Q: What is the target, and where is the site?

A: It is a DUF4982 domain-containing protein from the Bacteroidota/Chlorobiota group, possibly just one domain of it. The site consists mostly of beta strands, with some adjoining loops.

Q: The target sequence is: MWAYTNADEVELFLNGTSLGTKRKPELVSHVMWRVAYLPGTLRGVARKSGRVWATAEVKTAGTPARVVLTPDRPRIRGDGEDLSFVTVTVEDRTRVEVPTAEPLIRFRISGPARIVGVDNGDQISHTSFQAHQVRLFNGKALVIIRAGRRQGTVTLTAEADGLIPSAVPIQLR

The starting 73-residue minibinder is: EARVSATATLEPDDGGEAEGELVFEDEDGDRILMNLYVYKDDDDDPLYLEVNVYWVDGDDPDASPTVTAFSAS

Computed backbone of the complex, before any changes:
Amino acid sequence: MWAYTNADEVELFLNGTSLGTKRKPELVSHVMWRVAYLPGTLRGVARKSGRVWATAEVKTAGTPARVVLTPDRPRIRGDGEDLSFVTVTVEDRTRVEVPTAEPLIRFRISGPARIVGVDNGDQISHTSFQAHQVRLFNGKALVIIRAGRRQGTVTLTAEADGLIPSAVPIQLR
Amino acid sequence: EARVSATATLEPDDGGEAEGELVFEDEDGDRILMNLYVYKDDDDDPLYLEVNVYWVDGDDPDASPTVTAFSAS
């Protein structure tokens, strides 16, 4: 009896839905899936003889949709010296980070603090009030906020053309 | 047991195109290459995801699983 029961194969999933399993072909070099593109997660599972031996996860980013601000410290001391480092990124509609987005981000700040620097990894700028914008580099930038000398809520707002803006509070204590 | 895992982010450019590549190698040196393409046929068409999976014989001792950088074209 000449039977193969566990051939090499790959199964793909898009957002949890199987796109089917395909086996290693005999005469051609590859197999192919072609589907409507949806942002989310593409997951691949490779099997040998019925056993999983490799997996892959690729997040498929969509069109940039929104600015995202992530403070390292949402609460800082209102002592005129303390700092908050705020990471700036861009996400698509499904909250997948877009790591090549390079929009120009414009900032506004309210409350007892000021922007003292911006950094996108391509250039370093540590200026006072003039550091109100930065172009993302490889999908990221950093904004440095210095506390004033009083308690209160600081609101950092970021916007870019064509994107949903974001605002984040930073508490001064 | 899953013995090699990789993660990556793929995003379309302004024209809606993107590509990516993942390479996985088994204990015998054979490789699986996964090419990903996001594209459209015409400006008015929806975007498509094309995934090509290649089985590559292991004749290169320097081959290892890698996550290939995404590229916009």
């Amino acid at each position: 009896m000449w039977a193969y029961t566990n051939a090499d194969e790959v199964e793909l999933f898009l957002n949890g839905t199987s796109l089917g399993t395909k086996r290693k072909p005999e005469l051609v070099s590859h197999v192919m899936w072609r589907v409507a593109y949806l942002p989310g997660t593409l997951r691949g599972v490779a099997r040998k003889s019925g056993r999983v031996w490799a997996t892959a996860e690729v997040k498929t980013a969509g069109t940039p949709a929104r600015v995202v601000l992530t403070p390292d410290r949402p609460r800082i001391r209102g002592d005129g010296e303390d700092l908050s480092f705020v990471t700036v990124t861009v996400e698509d509609r499904t909250r997948v980070e877009v790591p090549t987005a390079e929009p120009l981000i414009r900032f506004r700040i309210s409350g007892p603090a000021r922007i003292v620097g911006v950094d996108n990894g391509d250039q370093i700028s540590h200026t006072s009030f003039q550091a109100h914008q930065v172009r993302l580099f490889n999908g990221k930038a950093l904004v440095i906020i210095r506390a004033g000398r009083r308690q209160g809520t600081v609101t950092l707002t970021a916007e870019a053309d064509g994107l949903i803006p974001s605002a984040v509070p930073i508490q001064l204590r | 047991e899953a013995r090699v895992s990789a993660t990556a982010t793929l995003e379309p450019d302004d024209g809606g195109e993107a590509e990516g590549e993942l390479v996985f190698e088994d204990e015998d040196g054979d490789r699986i290459l996964m090419n990903l393409y996001v594209y459209k046929d015409d400006d008015d068409d929806p975007l498509y995801l094309e995934v090509n999976v290649y089985w590559v014989d292991g004749d290169d001792p320097d081959a290892s699983p890698t996550v290939t950088a995404f590229s916009a074209s």

How are its variants judged?

A: Every structure and binding outcome here is a prediction, with no measurement behind it. Each step makes substitutions in the baseline, the best binder so far, and is compared with it.

Q: The first step makes I32H, L36Q and W55G. Binder I32 rests on target W53, L36 on target L42 and V58, and W55 on a pocket including target V10, K24 and V31. What happens?

A: Predicted affinity falls sharply, and no reliable complex emerges. Removing so much nonpolar surface is a plausible cause, though the effects cannot be separated here.

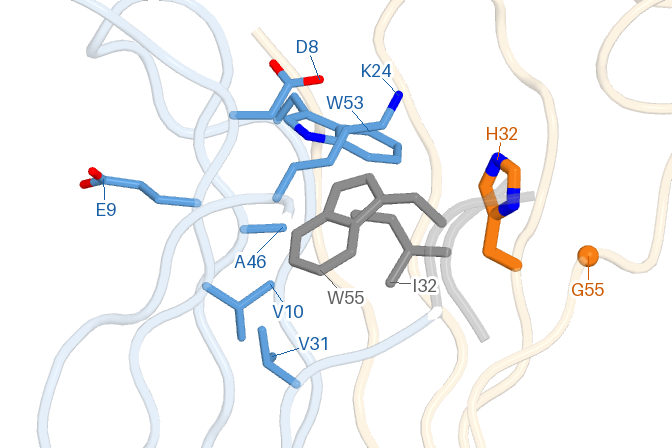
W55G and I32H are overlaid on the earlier pose near target V10, K24, V31 and W53, with old side chains gray, new ones orange and the target blue. Dashes in these pictures mark polar contacts in a single prediction; only those that persist from model to model count as bonds in the text.

Q: What about A8L, Y54S and W55D? Binder A8 forms backbone hydrogen bonds with target E57 and K59, Y54 touches target S29 and H30, and W55 fills its pocket.

A: The variant ranks far lower, with its placement uncertain. Losing both aromatic side chains may be responsible.

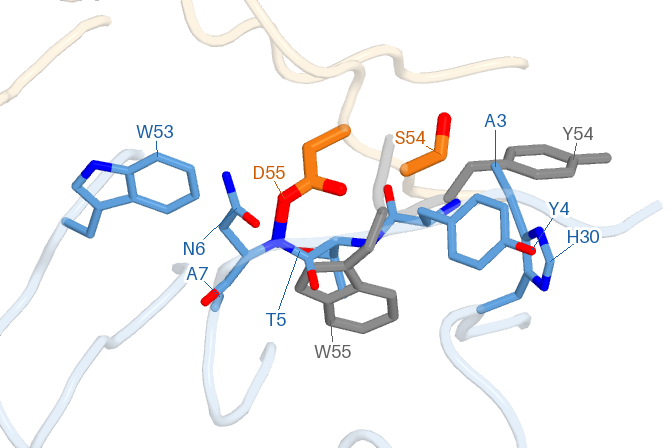
W55D and Y54S appear with target Y4, N6, H30 and W53.

Q: Next come L10V, E25A and L49K. Binder L10 pairs with the backbone of target K59 and A61, E25 grazes target W53, and L49 lies against target V35, Y37 and L42.

A: The modelled interaction gets much weaker, leaving no dependable pose. A charged lysine in that nonpolar patch is a suspect, but it is not tested alone.

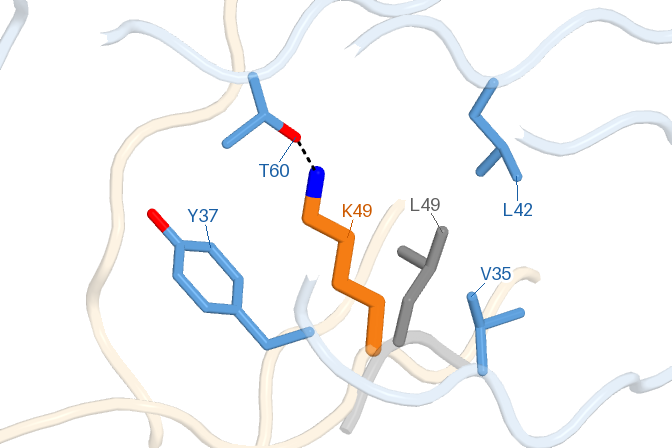
L49K is shown with target V35, Y37, L42 and T60.

Q: And P12W, V38Y and W55H? Binder P12 and V38 both touch target Y37, while W55 sits in its pocket.

A: These are expected to hurt badly, and the binder finds no convincing position. Histidine may underfill the pocket, or the larger residues may crowd target Y37.

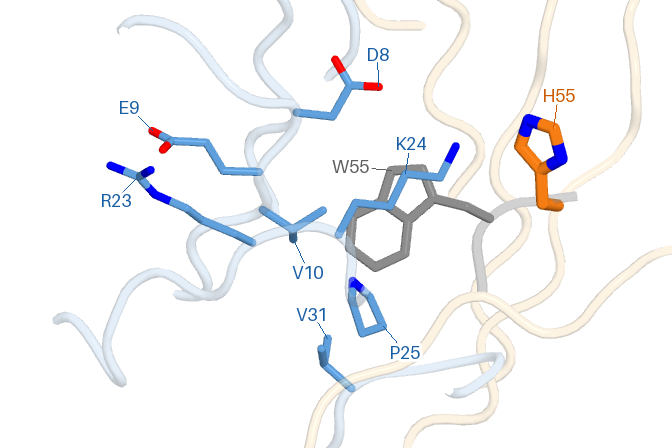
W55H is overlaid on the earlier pose beside target V10, R23, K24 and V31.

Q: Binder E11, in the first strand, touches target A61 and hydrogen-bonds to T100. What does E11M do?

A: The rank is essentially unchanged. Methionine leans on target T100 without the hydrogen bond, suggesting that bond is dispensable.

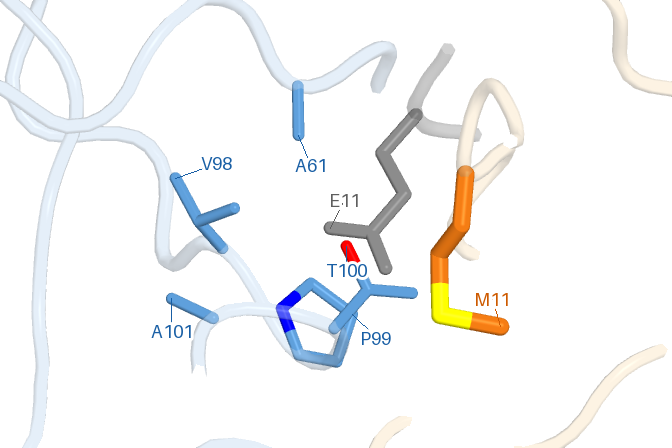
E11M is shown near target A61, P99 and T100.

Q: Binder E50, in the fourth strand, lies against target M32. How does E50L fare?

A: Predicted affinity falls. Leucine touches target M32 and R34, while binder N52 loses contact with M32. A negative charge may suit the neighbourhood of R34 better, though the glutamate shows no salt bridge.

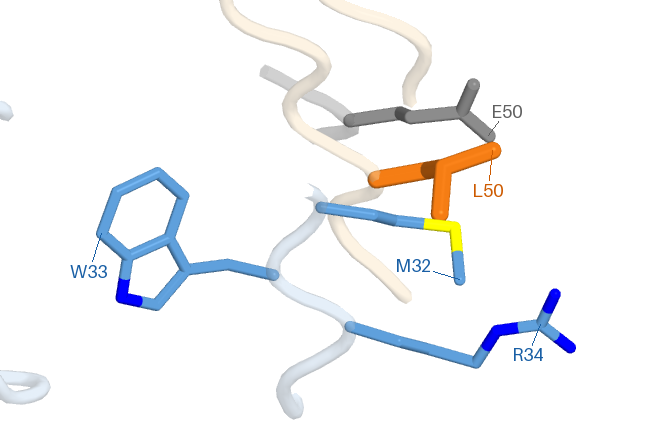
E50L appears beside target M32, W33 and R34.

Q: What about A2E, where the binder's alanine only brushes target W53?

A: It ranks about level with the baseline. Glutamate finds no lasting partner, and a few contacts lapse elsewhere, apparently at little cost.

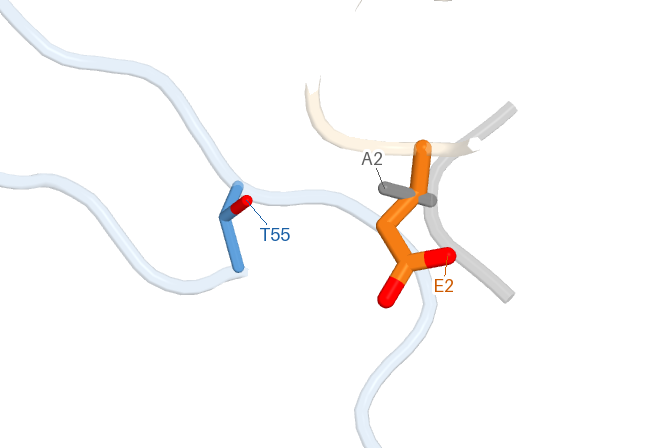
A2E is shown near target T55, with the old binder overlaid on the new pose.

Q: And E1Q? The binder's terminal glutamate skims target R51, V52 and W53.

A: Predicted affinity holds steady. Glutamine makes no persistent contact, so the charge at this tip seems unimportant.

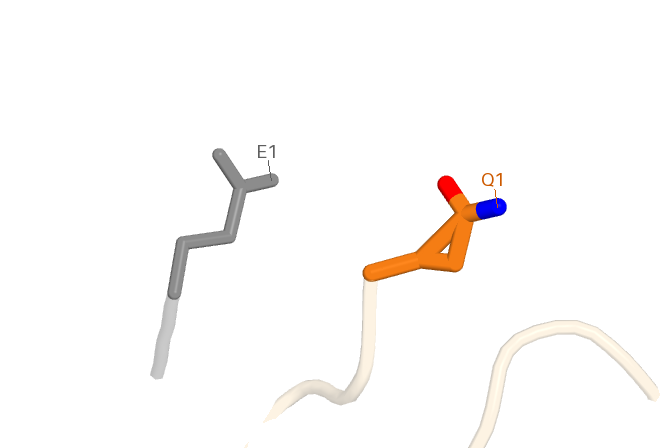
E1Q is shown with no target residue close enough to draw.

Q: Now L36Q comes alone. This leucine in the binder's third strand meets target L42 and V58.

A: The modelled interaction gets far weaker. Glutamine hardly reaches either, and despite some new contacts elsewhere, binder V4, A6 and A8 lose backbone bonds to target T55 and E57. A polar group probably suits this greasy patch poorly and unsettles the nearby strand pairing.

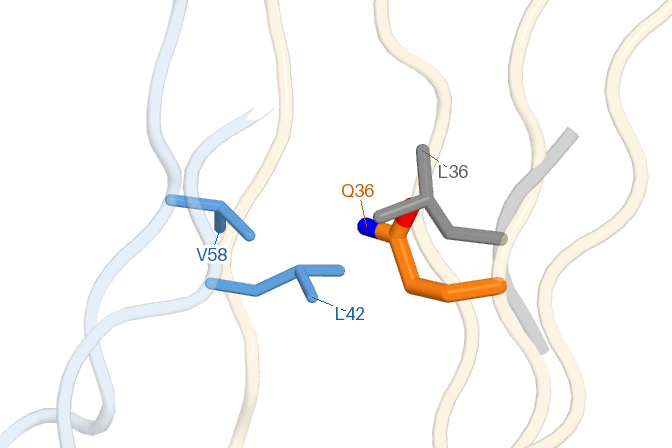
L36Q is shown with target L42 and V58.

Q: What does W55Y do alone? The binder's tryptophan touches target E9, V10, R23, K24, P25 and V31.

A: It ranks much lower and yields no trustworthy pose. Even another aromatic fails to stand in, suggesting the pocket needs tryptophan's broad double ring.

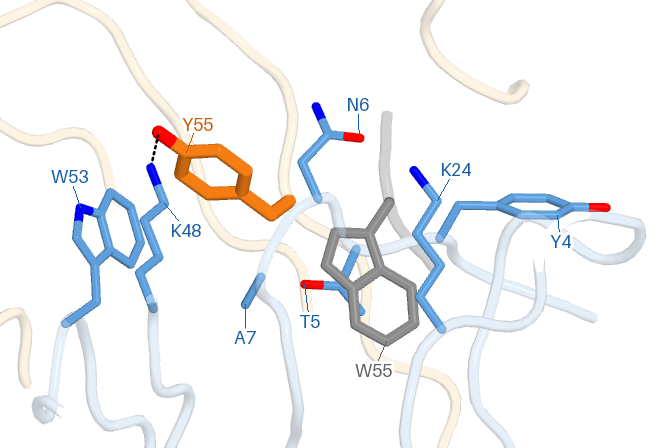
W55Y appears with target Y4, N6, K24 and W53.

Q: Then come A8I, E11W and W55D. Binder A8 pairs with target E57 and K59, E11 contacts target A61 and T100, and W55 occupies its pocket.

A: Predicted affinity falls steeply, and the binder's position is unresolved. Losing W55 could be enough, leaving the other substitutions unjudged.

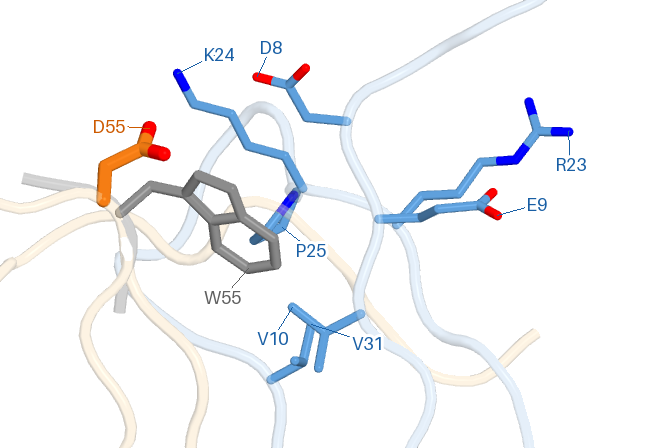
W55D is overlaid on the earlier pose among target E9, V10, K24 and V31.

Q: What of T9E, L10Q and L47M? Binder T9 touches target A61 and P99, L10 pairs with target K59 and A61, and L47 backbone-bonds to and leans on target Y37.

A: Together they are expected to hurt. Methionine keeps the Y37 contacts, but the pose shifts, binder E9 and Q10 disengage, and backbone bonds to target T55 and E57 disappear. The trouble probably lies in the binder's first strand.

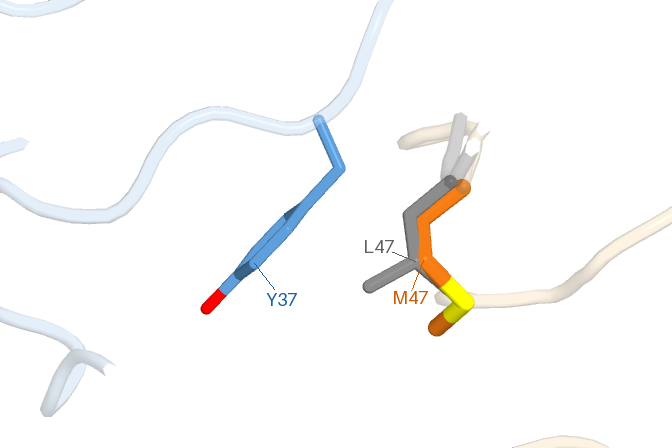
L47M is shown beside target Y37.

Q: Next are A8M, F24L and L47Q. Binder A8 pairs with target E57 and K59, F24 covers target A54, T55 and A56, and L47 holds target Y37.

A: The modelled interaction gets stronger, and this becomes the baseline. Methionine keeps the backbone bonds and adds contact with target V58, while L24 and Q47 retain their predecessors' partners. Binder A2 also settles against target A54 and T55. The extra nonpolar packing may help, but no single substitution can be credited.

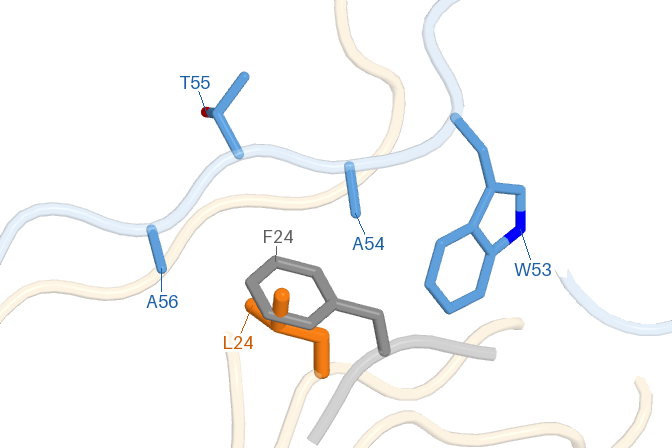
F24L appears with target W53, A54, T55 and A56.

Q: Binder Q47 now bonds to and rests on target Y37. What does Q47M do?

A: The rank hardly moves, so glutamine stays. Methionine makes the same contacts, suggesting that the backbone bond matters more than the side chain in this loop.

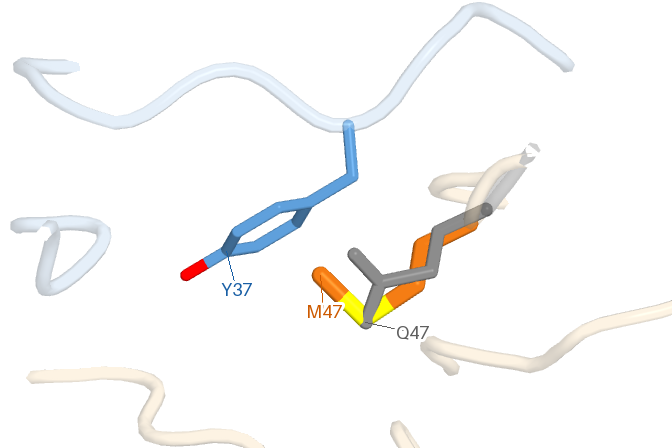
Q47M is shown beside target Y37.

Q: How about V51W? The valine in the binder's fourth strand touches target L12 and pairs with the backbone of W33.

A: It ranks lower. Tryptophan keeps both contacts and reaches target L42, R43 and G44, but binder W55 loses touch with target R23 and A2 with target T55. The bulk may disturb the fit elsewhere.

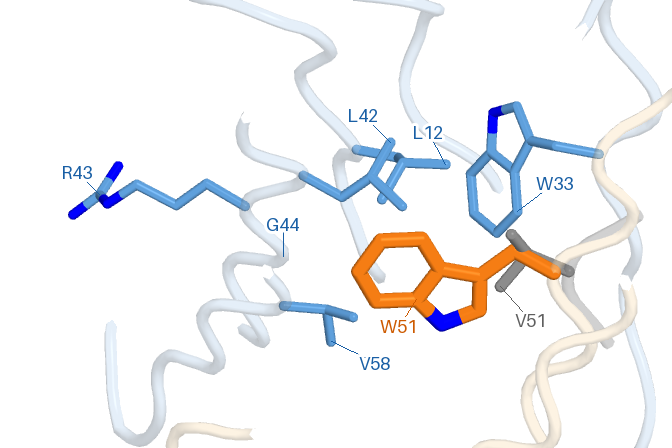
V51W appears among target L12, W33, L42, R43 and G44.

Q: And P12I? In this baseline, the proline just past the binder's first strand only grazes target Y37 and A61.

A: Predicted affinity rises, and the substitution is carried forward. Isoleucine nestles against both and forms backbone bonds with target A61 and T63. Unlike proline, it has a backbone NH to donate, which likely helps extend the strand pairing.

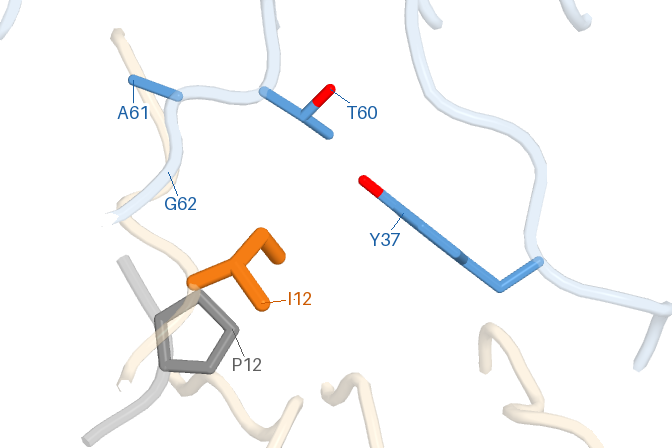
P12I is shown with target Y37, T60, A61 and G62.

Q: What about E11D, L36M and Q47L? Binder E11 now lightly touches target A61 and T100, L36 meets target V58, and Q47 holds target Y37.

A: The modelled interaction gets weaker. Aspartate touches target P99 and hydrogen-bonds to T100, methionine reaches target L42 and V58, and leucine keeps Y37. Binder V4, L22 and L24 lose some packing along target W53 to A56, but the contacts do not reveal which substitution is at fault.

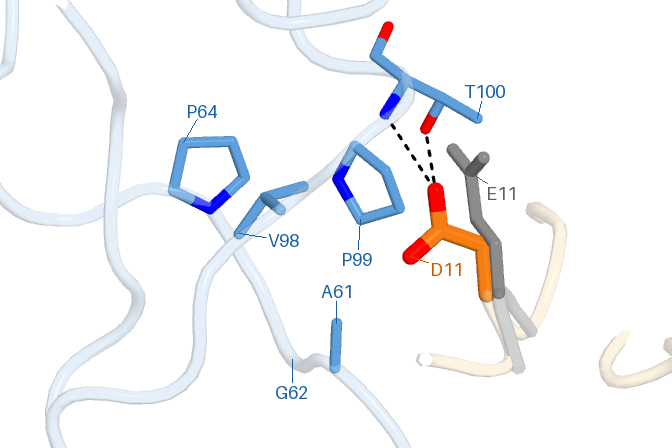
E11D appears near target A61, P99 and T100.

Q: Which design is best overall?

A: The one carrying A8M, P12I, F24L and L47Q. It ranks far higher than the start, and its interface is predicted with confidence.

Its sequence is: EARVSATMTLEIDDGGEAEGELVLEDEDGDRILMNLYVYKDDDDDPQYLEVNVYWVDGDDPDASPTVTAFSAS

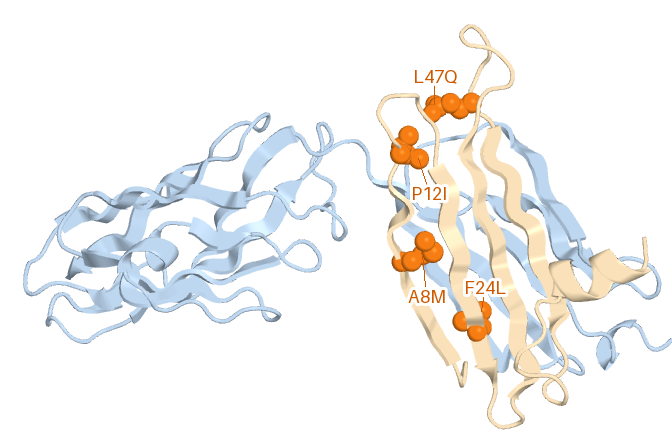
The final complex shows the target in pale blue, the binder in pale orange and the substituted side chains as orange spheres.

Q: What does this target want from a binder?

A: The predictions favor backbone pairing along two target strands: binder residues 3 to 12 run along target W53 to T63, and residues 47 to 53 along target Y37 to V31. Between them they favor nonpolar side chains, with leucine at binder 36 and 49 and a compact valine at 51. Tryptophan at 55 appears essential, and isoleucine beats proline at 12. Methionine at 8 and leucine at 24 belong to the best design, though neither is tested alone.

Glutamate is preferred to leucine at 50. Binder D26 and D41 form salt bridges with target K48 and R34, but their importance is untested. Positions 1, 2, 11 and 47 tolerate the single substitutions tried.

The predictions argue against replacing W55, making 36 polar or putting a bulky ring at 51. Less certainly, they also discourage a charge at 49 and the combination of glutamate at 9 with glutamine at 10.